# Design review: a minibinder against a eukaryotic peptidylprolyl isomerase

The target is a peptidylprolyl isomerase from a eukaryote, possibly one domain of the full protein.

Target sequence: MDQDNEATEVKPEENVAESPAKAEAADASAKTPADAKAKAEPEKPKYTKRIMKKGDKQNFPLKKQAIKCNYTGRLSDGTQFDSSYNEKKKQHNPLQFKVGIGKVIKGWDEALLTMSVGEKAEITIEPEWAYGKKGMSPKIPPNATLIFEVELVGILG

Starting binder, 88 residues: MIIFLPQFLGEAKTDEERKLIIKFLNYMEKFYNKKLEKGEKFDEKKFDKYVKKFKKKNKEELKKNKNMKKIIKKFKEEYKEQQEQELQ

Backbone model:
């Protein structure tokens, strides 16, 4: 005389059927920030992006893909601390890395996933998504906001 | 500046190790810029000799921070890839 434990068949079909019916609403807001916010109390992005040159709006990098980008990084006072520009060749040597896996500061990993090939953007990154309270002596002081001009040159795979 | 990749800072297990990684990266930046200025291709023997000078100068710190051996090896691999890309 077991008075429980048969909820299995009732539960899956009713909940599953009702949940997929929201697919039309999810289609309008598929993989929306709302889903991420409801689940993980999402933190506000610690960067902003201003598009300087539009990309192709079709080829966006996926996590773990190797990409090539040009960049110039400045402190908030305008001091340049790093660039992919080769002064001898008078052209950029693109930086190559796998995006979205922590090879670069978090502000880069987050911003580059939103950029399409050919896009150039100014990315302003708060210290928490850059080098934080410690900085990176001698070029990056503690608590530095970093401003990058970044161009996504290509996706290699 | 390809040698300032945060991935190496993420490998640090202590603040002391982080400082040593930064010291190493700054040291290698000078080598990179000098070789780029001259337009030289990657020369593994010159690279290893330059790294050996760092290891001698920082022997005690490297002994205390055993993870640095792995980090330097990883850096060499990344440096080779970036150097070849820039010279193409």

The structures and outcomes below are all computed, not measured, so experiments might show something different.

## 1. Glutamate in place of Arg18

Arg18 sits in the binder's second helix. The mutation swapped a positive side chain for a negative one. The starting design had no reliable modelled placement on the target, so what Arg18 touched could not be said.

The mutant was level with the parent by the score, and arginine stayed. Glu18 had no dependable placement either, so the contacts offer no explanation.

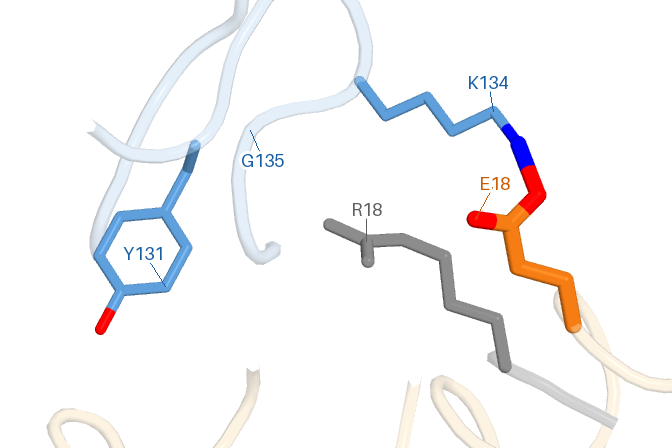
Glutamate in place of Arg18, with the old side chain gray, the new one orange and the target's Tyr131, Lys134 and Gly135 blue. In every panel, a dashed line is a polar contact in that particular model; the text counts only contacts that most of the models share.

## 2. Leucine in place of Phe4

Phe4 lies in the first helix. Its partners were equally uncertain, since the parent was still the starting design. The mutation kept the side chain hydrophobic but replaced an aromatic ring with a smaller, branched one.

This mutant was predicted to bind better, and it became the parent. The binder now had a confident pose, in which Leu4 packed against the target's Leu95 and Phe97. A compact hydrophobic side chain probably suits that greasy patch, though without a reliable earlier pose the two residues cannot be compared contact by contact.

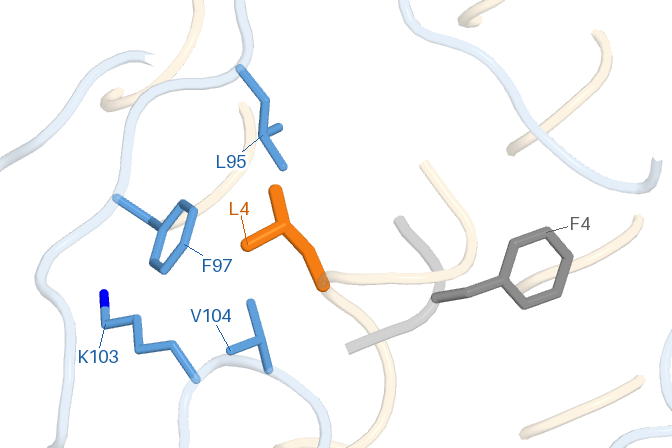
Leucine in place of Phe4, with the old binder laid onto the new pose, near the target's Leu95, Phe97, Lys103 and Val104.

## 3. Leucine in place of Pro6, glutamate in place of Gln85

Pro6, in the first helix, packed against the target's Val104, Ile105 and Tyr131. Gln85, in the last helix, hydrogen-bonded to the target's Gln96 and packed on it. The mutations gave position 6 a larger, more flexible hydrophobic side chain and position 85 a negative charge.

The double mutant was inferior by the score and was dropped. Neither new residue had a trustworthy placement. Because the two mutations came together, the loss cannot be pinned on either.

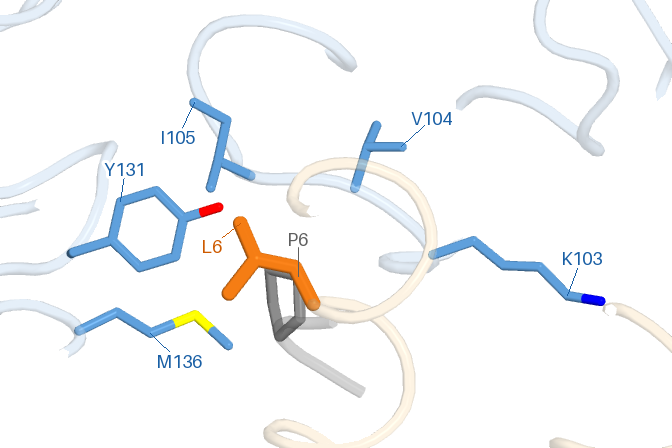
Leucine in place of Pro6, near the target's Lys103, Val104, Ile105, Tyr131 and Met136.

## 4. Arginine in place of Asp15

Asp15, near the start of the second helix, formed a salt bridge with the target's Lys134. The mutation reversed its charge.

The mutant was predicted to bind worse, and aspartate stayed. The pose was no longer confident. The likely reason is simple: arginine cannot pair with a lysine, and two positive charges repel each other.

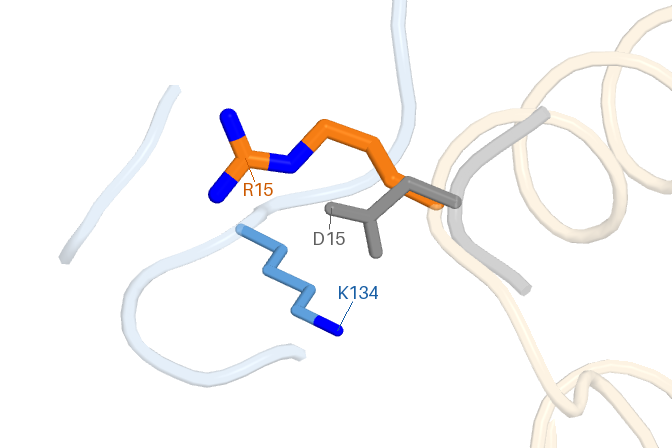
Arginine in place of Asp15, near the target's Lys134.

## 5. Phenylalanine in place of Met1

Met1, at the binder's flexible start, made only slight contact with the target's Asp82. The mutation put an aromatic ring there.

By the score, the mutant and the parent were on a par, and methionine was kept. The backbone of Phe1 formed hydrogen bonds to the target's Tyr71 and Asp82, but the ring itself showed no steady packing. That may be why the bulkier side chain brought no advantage.

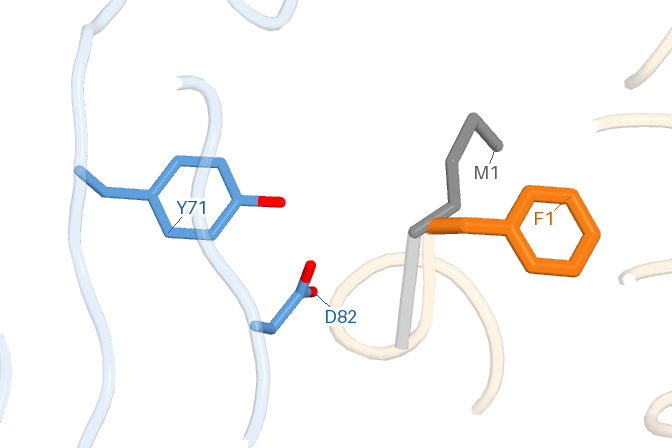
Phenylalanine in place of Met1, near the target's Tyr71 and Asp82.

## 6. Aspartate in place of Leu4, glutamine in place of Leu36

Leu4 packed on the target's Leu95 and Phe97. Leu36, in the second helix, had only marginal contact with the target's Asn86 and Asn93. Both mutations replaced a hydrophobic side chain with a polar one, and the one at position 4 was charged.

The double mutant was far inferior by the score, and both leucines stayed. No confident pose remained. A negative charge facing Leu95 and Phe97 is a plausible cause, but the pairing leaves the share of each mutation open.

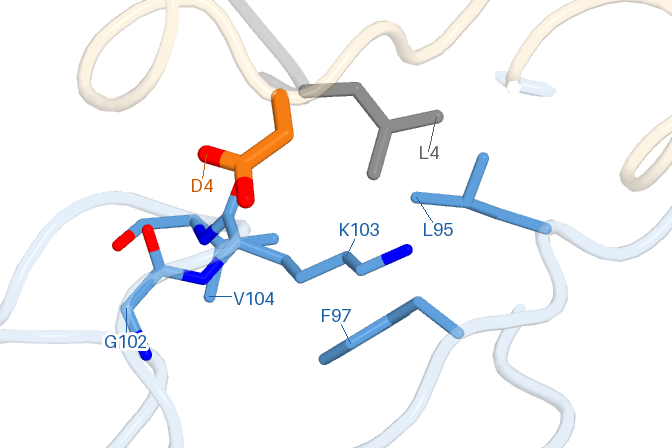
Aspartate in place of Leu4, with the mutant laid onto the parent's pose near the target's Leu95, Phe97, Gly102, Lys103 and Val104.

## 7. Isoleucine in place of Pro6, tyrosine in place of Arg18

Pro6 still packed on the target's Val104, Ile105 and Tyr131. With a confident pose available, Arg18 could now be described: it lay along the target's Lys134, a like charge, while its side chain hydrogen-bonded to the backbone of Gly135.

The double mutant was superior by the score, and both mutations were carried forward. Ile6 kept all three of proline's partners. Tyr18 kept both the packing on Lys134 and the hydrogen bond to Gly135, while Ile2 lost its packing on Tyr131. Tyrosine may suit the spot because it makes the same contacts without a positive charge beside Lys134, but the two mutations were not tested apart.

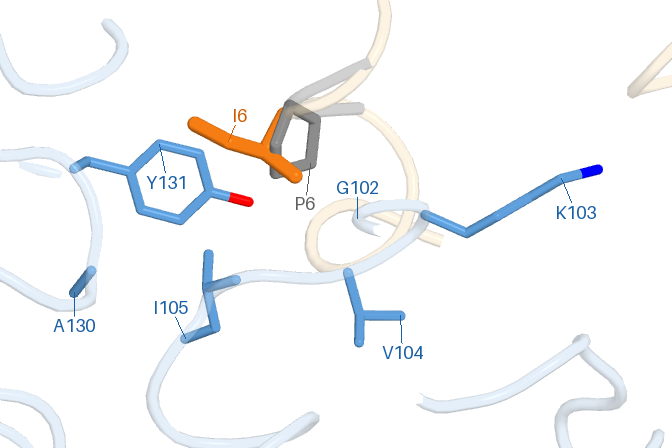
Isoleucine in place of Pro6, near the target's Gly102, Lys103, Val104, Ile105, Ala130 and Tyr131.

## 8. Proline in place of Lys66

Lys66 is in the last helix and had no steady contact with the target. The mutation therefore mainly tested the binder's own structure.

The mutant was predicted to bind worse, and lysine stayed. Pro66 did not touch the target either, though Ile2, far away in sequence, lost its packing on the target's Phe81. Proline tends to disrupt helices, so a disturbed binder fold is the likeliest explanation.

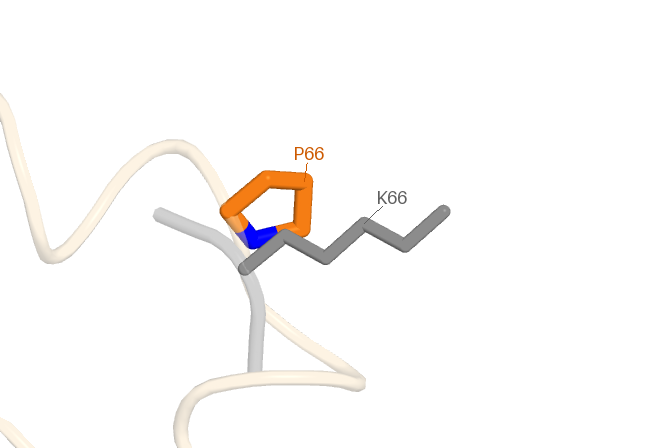
Proline in place of Lys66, where no target residue is close enough to be drawn.

## 9. Asparagine in place of Leu4

Leu4 still packed on the target's Leu95 and Phe97. This mutation, made alone, put a polar but uncharged side chain there.

The mutant was predicted to bind far worse, and leucine stayed. The confident pose was lost. Asparagine's amide is probably a poor match for a hydrophobic patch, even without a charge.

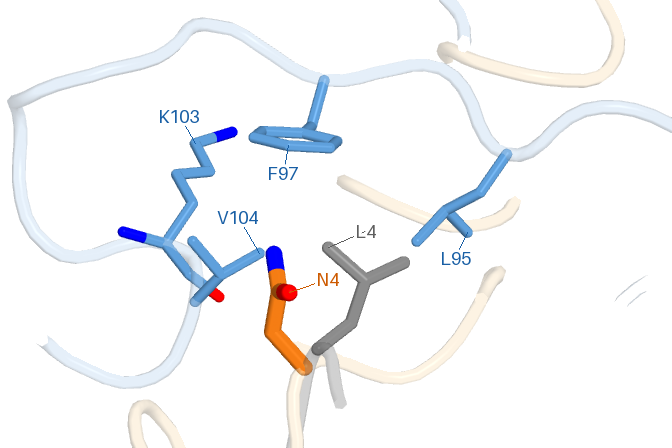
Asparagine in place of Leu4, with the mutant laid onto the parent's pose near the target's Leu95, Phe97, Lys103 and Val104.

## 10. Tyrosine in place of Ile2, serine in place of Ile22, asparagine in place of Glu86

Ile2, at the start of the first helix, packed on the target's Phe81, Asp82, Met136 and Lys139, and its backbone hydrogen-bonded to Asp82 and Tyr131. Ile22, in the second helix, packed on Met136 and Ser137. Glu86, near the binder's end, had no steady contact.

The triple mutant was superior by the score, and all three mutations were carried forward. Tyr2 kept the backbone hydrogen bonds and packed on Asp82, Met136, Lys139 and Ile140. Asn86 gained a hydrogen bond to the target's Asn93. Ser22 kept only a trace of contact with Met136, but the binder's Leu25 now packed there. A large aromatic side chain at position 2 and a polar partner for Asn93 both make chemical sense, yet their contributions were not separated.

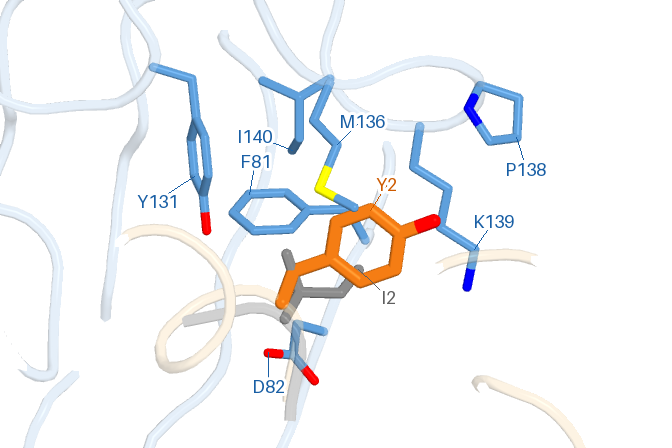
Tyrosine in place of Ile2, near the target's Phe81, Asp82, Tyr131, Met136, Pro138, Lys139 and Ile140.

## 11. Methionine in place of Tyr18, aspartate in place of Glu29, asparagine in place of Glu78

Tyr18 packed on the target's Lys134, and its side chain hydrogen-bonded to the backbone of Gly135. Glu29, also in the second helix, formed a salt bridge with Lys139, and Glu78, in the last helix, formed one with Lys103.

The triple mutant was predicted to bind far worse, and none of it was kept. No confident pose survived. Methionine cannot replace tyrosine's hydrogen bond and asparagine carries no charge to pair with Lys103, but which loss mattered most is unknown.

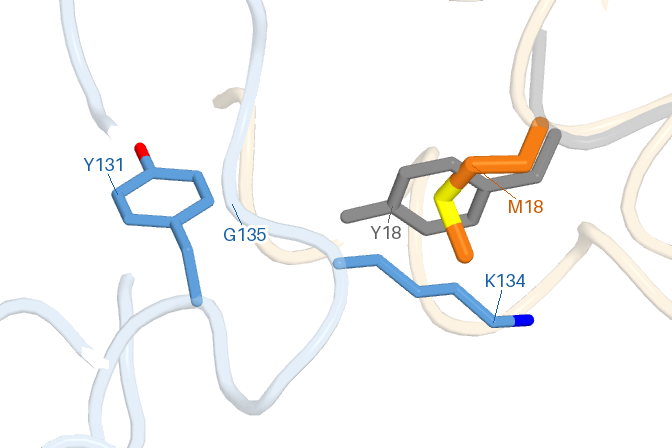
Methionine in place of Tyr18, with the mutant laid onto the parent's pose near the target's Tyr131, Lys134 and Gly135.

## 12. Proline in place of Ile3

Ile3, in the first helix, packed on the target's Val104, Ile105, Trp108 and Phe148, and its backbone hydrogen-bonded to Asp82.

The mutant was predicted to bind better and became the parent. Pro3 packed on Tyr71, Leu95, Val104, Trp108 and Phe148, and its backbone hydrogen-bonded to that of Ile105. Leu4 also reached Val104, and Leu36 packed on Asn93. Less favorably, Glu29 now lay near Asp82, a like charge. Proline's compact, nonpolar ring probably suits this largely aromatic and hydrophobic pocket.

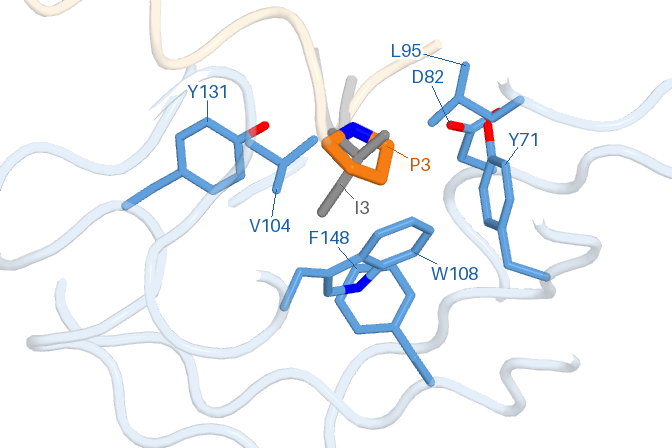
Proline in place of Ile3, near the target's Tyr71, Asp82, Leu95, Val104, Trp108, Tyr131 and Phe148.

## 13. Alanine in place of Ile6, phenylalanine in place of Tyr18, lysine in place of Asn86

Ile6 packed on the target's Val104, Ile105 and Tyr131. Tyr18 retained its contacts with Lys134 and Gly135. Asn86 packed on Asn93, and its side chain hydrogen-bonded to the backbone of Pro94.

The triple mutant was far inferior by the score, and the parent stood. Ala6 touched only Tyr131, Phe18 kept Lys134 but lost the hydrogen bond to Gly135, and Lys86 kept only the packing on Asn93. Leu36 lost its contact with Asn93 as well. Lost hydrophobic surface and lost hydrogen bonds could both have contributed, in unknown proportion.

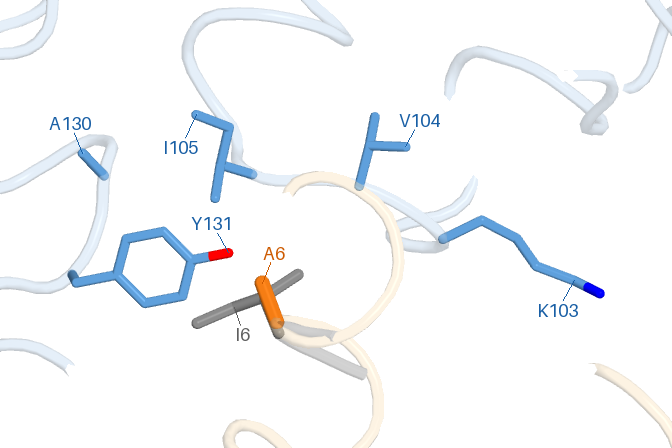
Alanine in place of Ile6, near the target's Lys103, Val104, Ile105, Ala130 and Tyr131.

## 14. Alanine in place of Tyr18, methionine in place of Glu29

Tyr18 still packed on the target's Lys134 and hydrogen-bonded to the backbone of Gly135. Glu29 sat near the like charge of Asp82.

The double mutant was predicted to bind far worse, and both original residues stayed. Ala18 had little more than grazing contact with Lys134, and Met29 had no steady partner. The backbone of Ile6 gained a hydrogen bond to Tyr131, which evidently did not compensate. Losing tyrosine's ring and hydroxyl is a likely cause, though the change at position 29 clouds the reading.

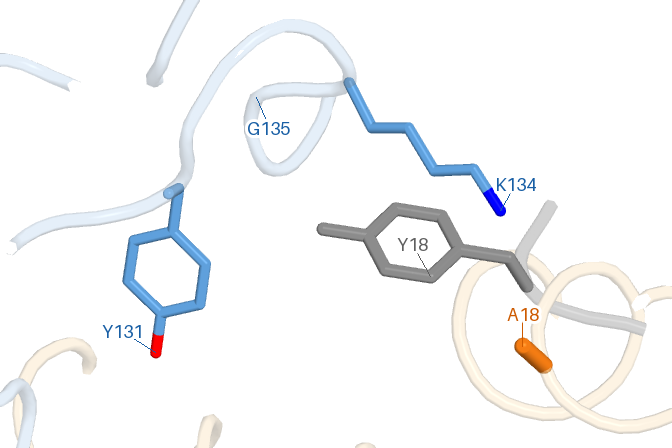
Alanine in place of Tyr18, near the target's Tyr131, Lys134 and Gly135.

## 15. Valine in place of Pro3

Pro3 packed on the target's Tyr71, Leu95, Val104, Trp108 and Phe148, with a backbone hydrogen bond to Ile105. The mutation kept the side chain small and hydrophobic but opened the ring.

The mutant was inferior by the score, and proline stayed. Val3 kept the backbone hydrogen bond and the packing on Val104, Trp108 and Phe148, but lost Tyr71 and Leu95. Asn86 also lost its contacts with Asn93 and Pro94. The reduced hydrophobic contact at position 3 probably accounts for part of the drop.

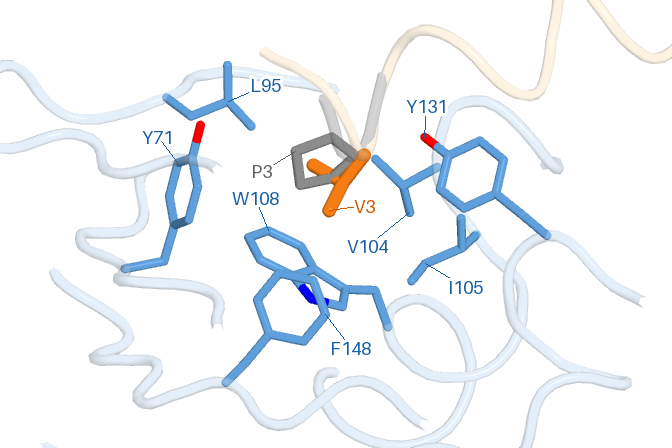
Valine in place of Pro3, near the target's Tyr71, Leu95, Val104, Ile105, Trp108, Tyr131 and Phe148.

## 16. Threonine in place of Asn26, valine in place of Gln85

Asn26, in the second helix, packed on the target's Pro138, and its side chain hydrogen-bonded to the backbone of Ser137. Gln85 packed on Gln96.

The double mutant was neither better nor worse by the score, and the parent was kept. Thr26 and Val85 preserved all of these contacts, which fits the unchanged result. Threonine, like asparagine, has a polar group able to hydrogen-bond.

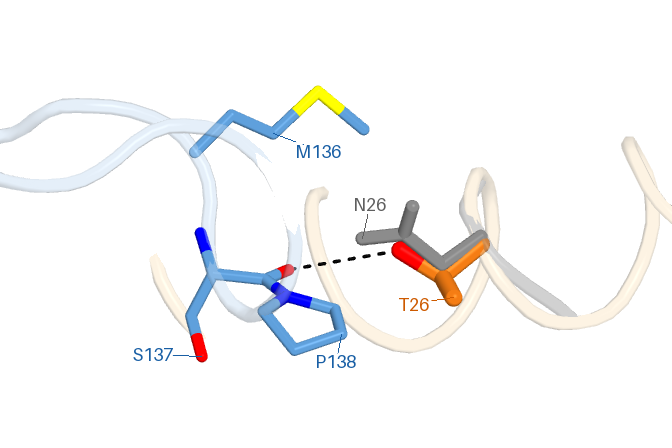
Threonine in place of Asn26, near the target's Met136, Ser137 and Pro138.

## 17. Glutamate in place of Gly10, threonine in place of Asn26

Gly10, toward the end of the first helix, had no steady contact with the target. Asn26 made the same contacts with Ser137 and Pro138 as before.

Again the mutant matched the parent by the score, and neither mutation was adopted. Glu10 found no partner, and Thr26 kept both of asparagine's contacts. Elsewhere, Glu29 exchanged its place near Asp82 for a salt bridge with Lys139, while Asn86 lost Asn93 and Pro94. These shifts may have offset each other.

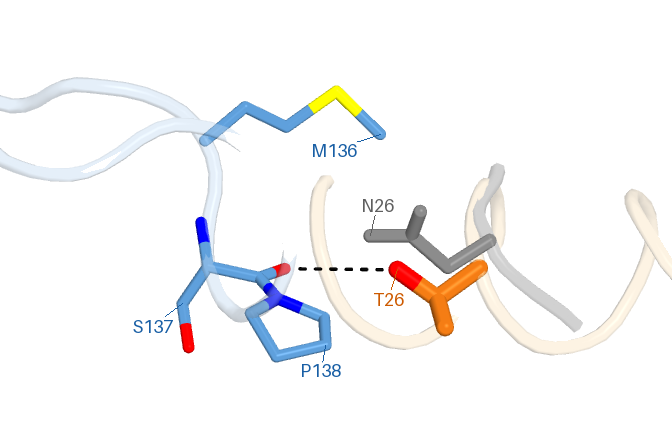
Threonine in place of Asn26, near the target's Met136, Ser137 and Pro138.

## The best design

The best design was the mutant with proline at position 3. It also carried Tyr2, Leu4, Ile6, Tyr18, Ser22 and Asn86, and was predicted to bind far better than the starting binder, with a confident modelled interface.

Final sequence: MYPLLIQFLGEAKTDEEYKLISKFLNYMEKFYNKKLEKGEKFDEKKFDKYVKKFKKKNKEELKKNKNMKKIIKKFKEEYKEQQEQNLQ

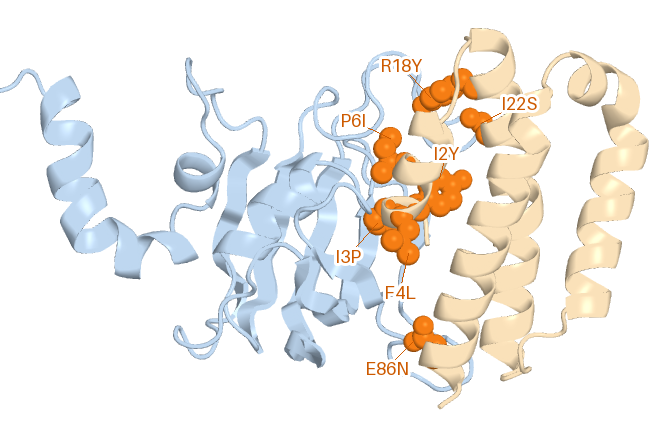
The whole final complex, with the target pale blue, the binder pale orange and the side chains that differ from the start shown as orange spheres.

## What this target wants from a binder

The predictions favor a first helix that presents a hydrophobic face to the target. Position 4 carries the clearest lesson: leucine, against Leu95, Phe97, Lys103 and Val104, outranked phenylalanine, and asparagine alone was far worse. Aspartate also fared badly there, though alongside another mutation. At position 3, proline outranked both isoleucine and valine in the pocket lined by Tyr71, Leu95, Val104, Trp108 and Phe148. Isoleucine at 6 and tyrosine at 2 belong to the best design, but their benefits were never isolated.

The second helix calls for polar and charged partners. An acid at position 15 is favored opposite Lys134, and arginine there is best avoided. Tyrosine at 18 combines packing on Lys134 with a hydrogen bond to Gly135; methionine, phenylalanine and alanine all appeared in far weaker mutants, always with other changes. Position 26 seems to accept asparagine or threonine, either of which can hydrogen-bond to Ser137.

In the last helix, Glu78 pairs with Lys103 and Asn86 reaches Asn93 and Pro94, both reasonable to keep though neither was tested alone. Position 85 looks tolerant of valine, while glutamate there remains in doubt. Proline at 66 is best avoided, even though that position lies away from the target: the binder's own helices need protecting too.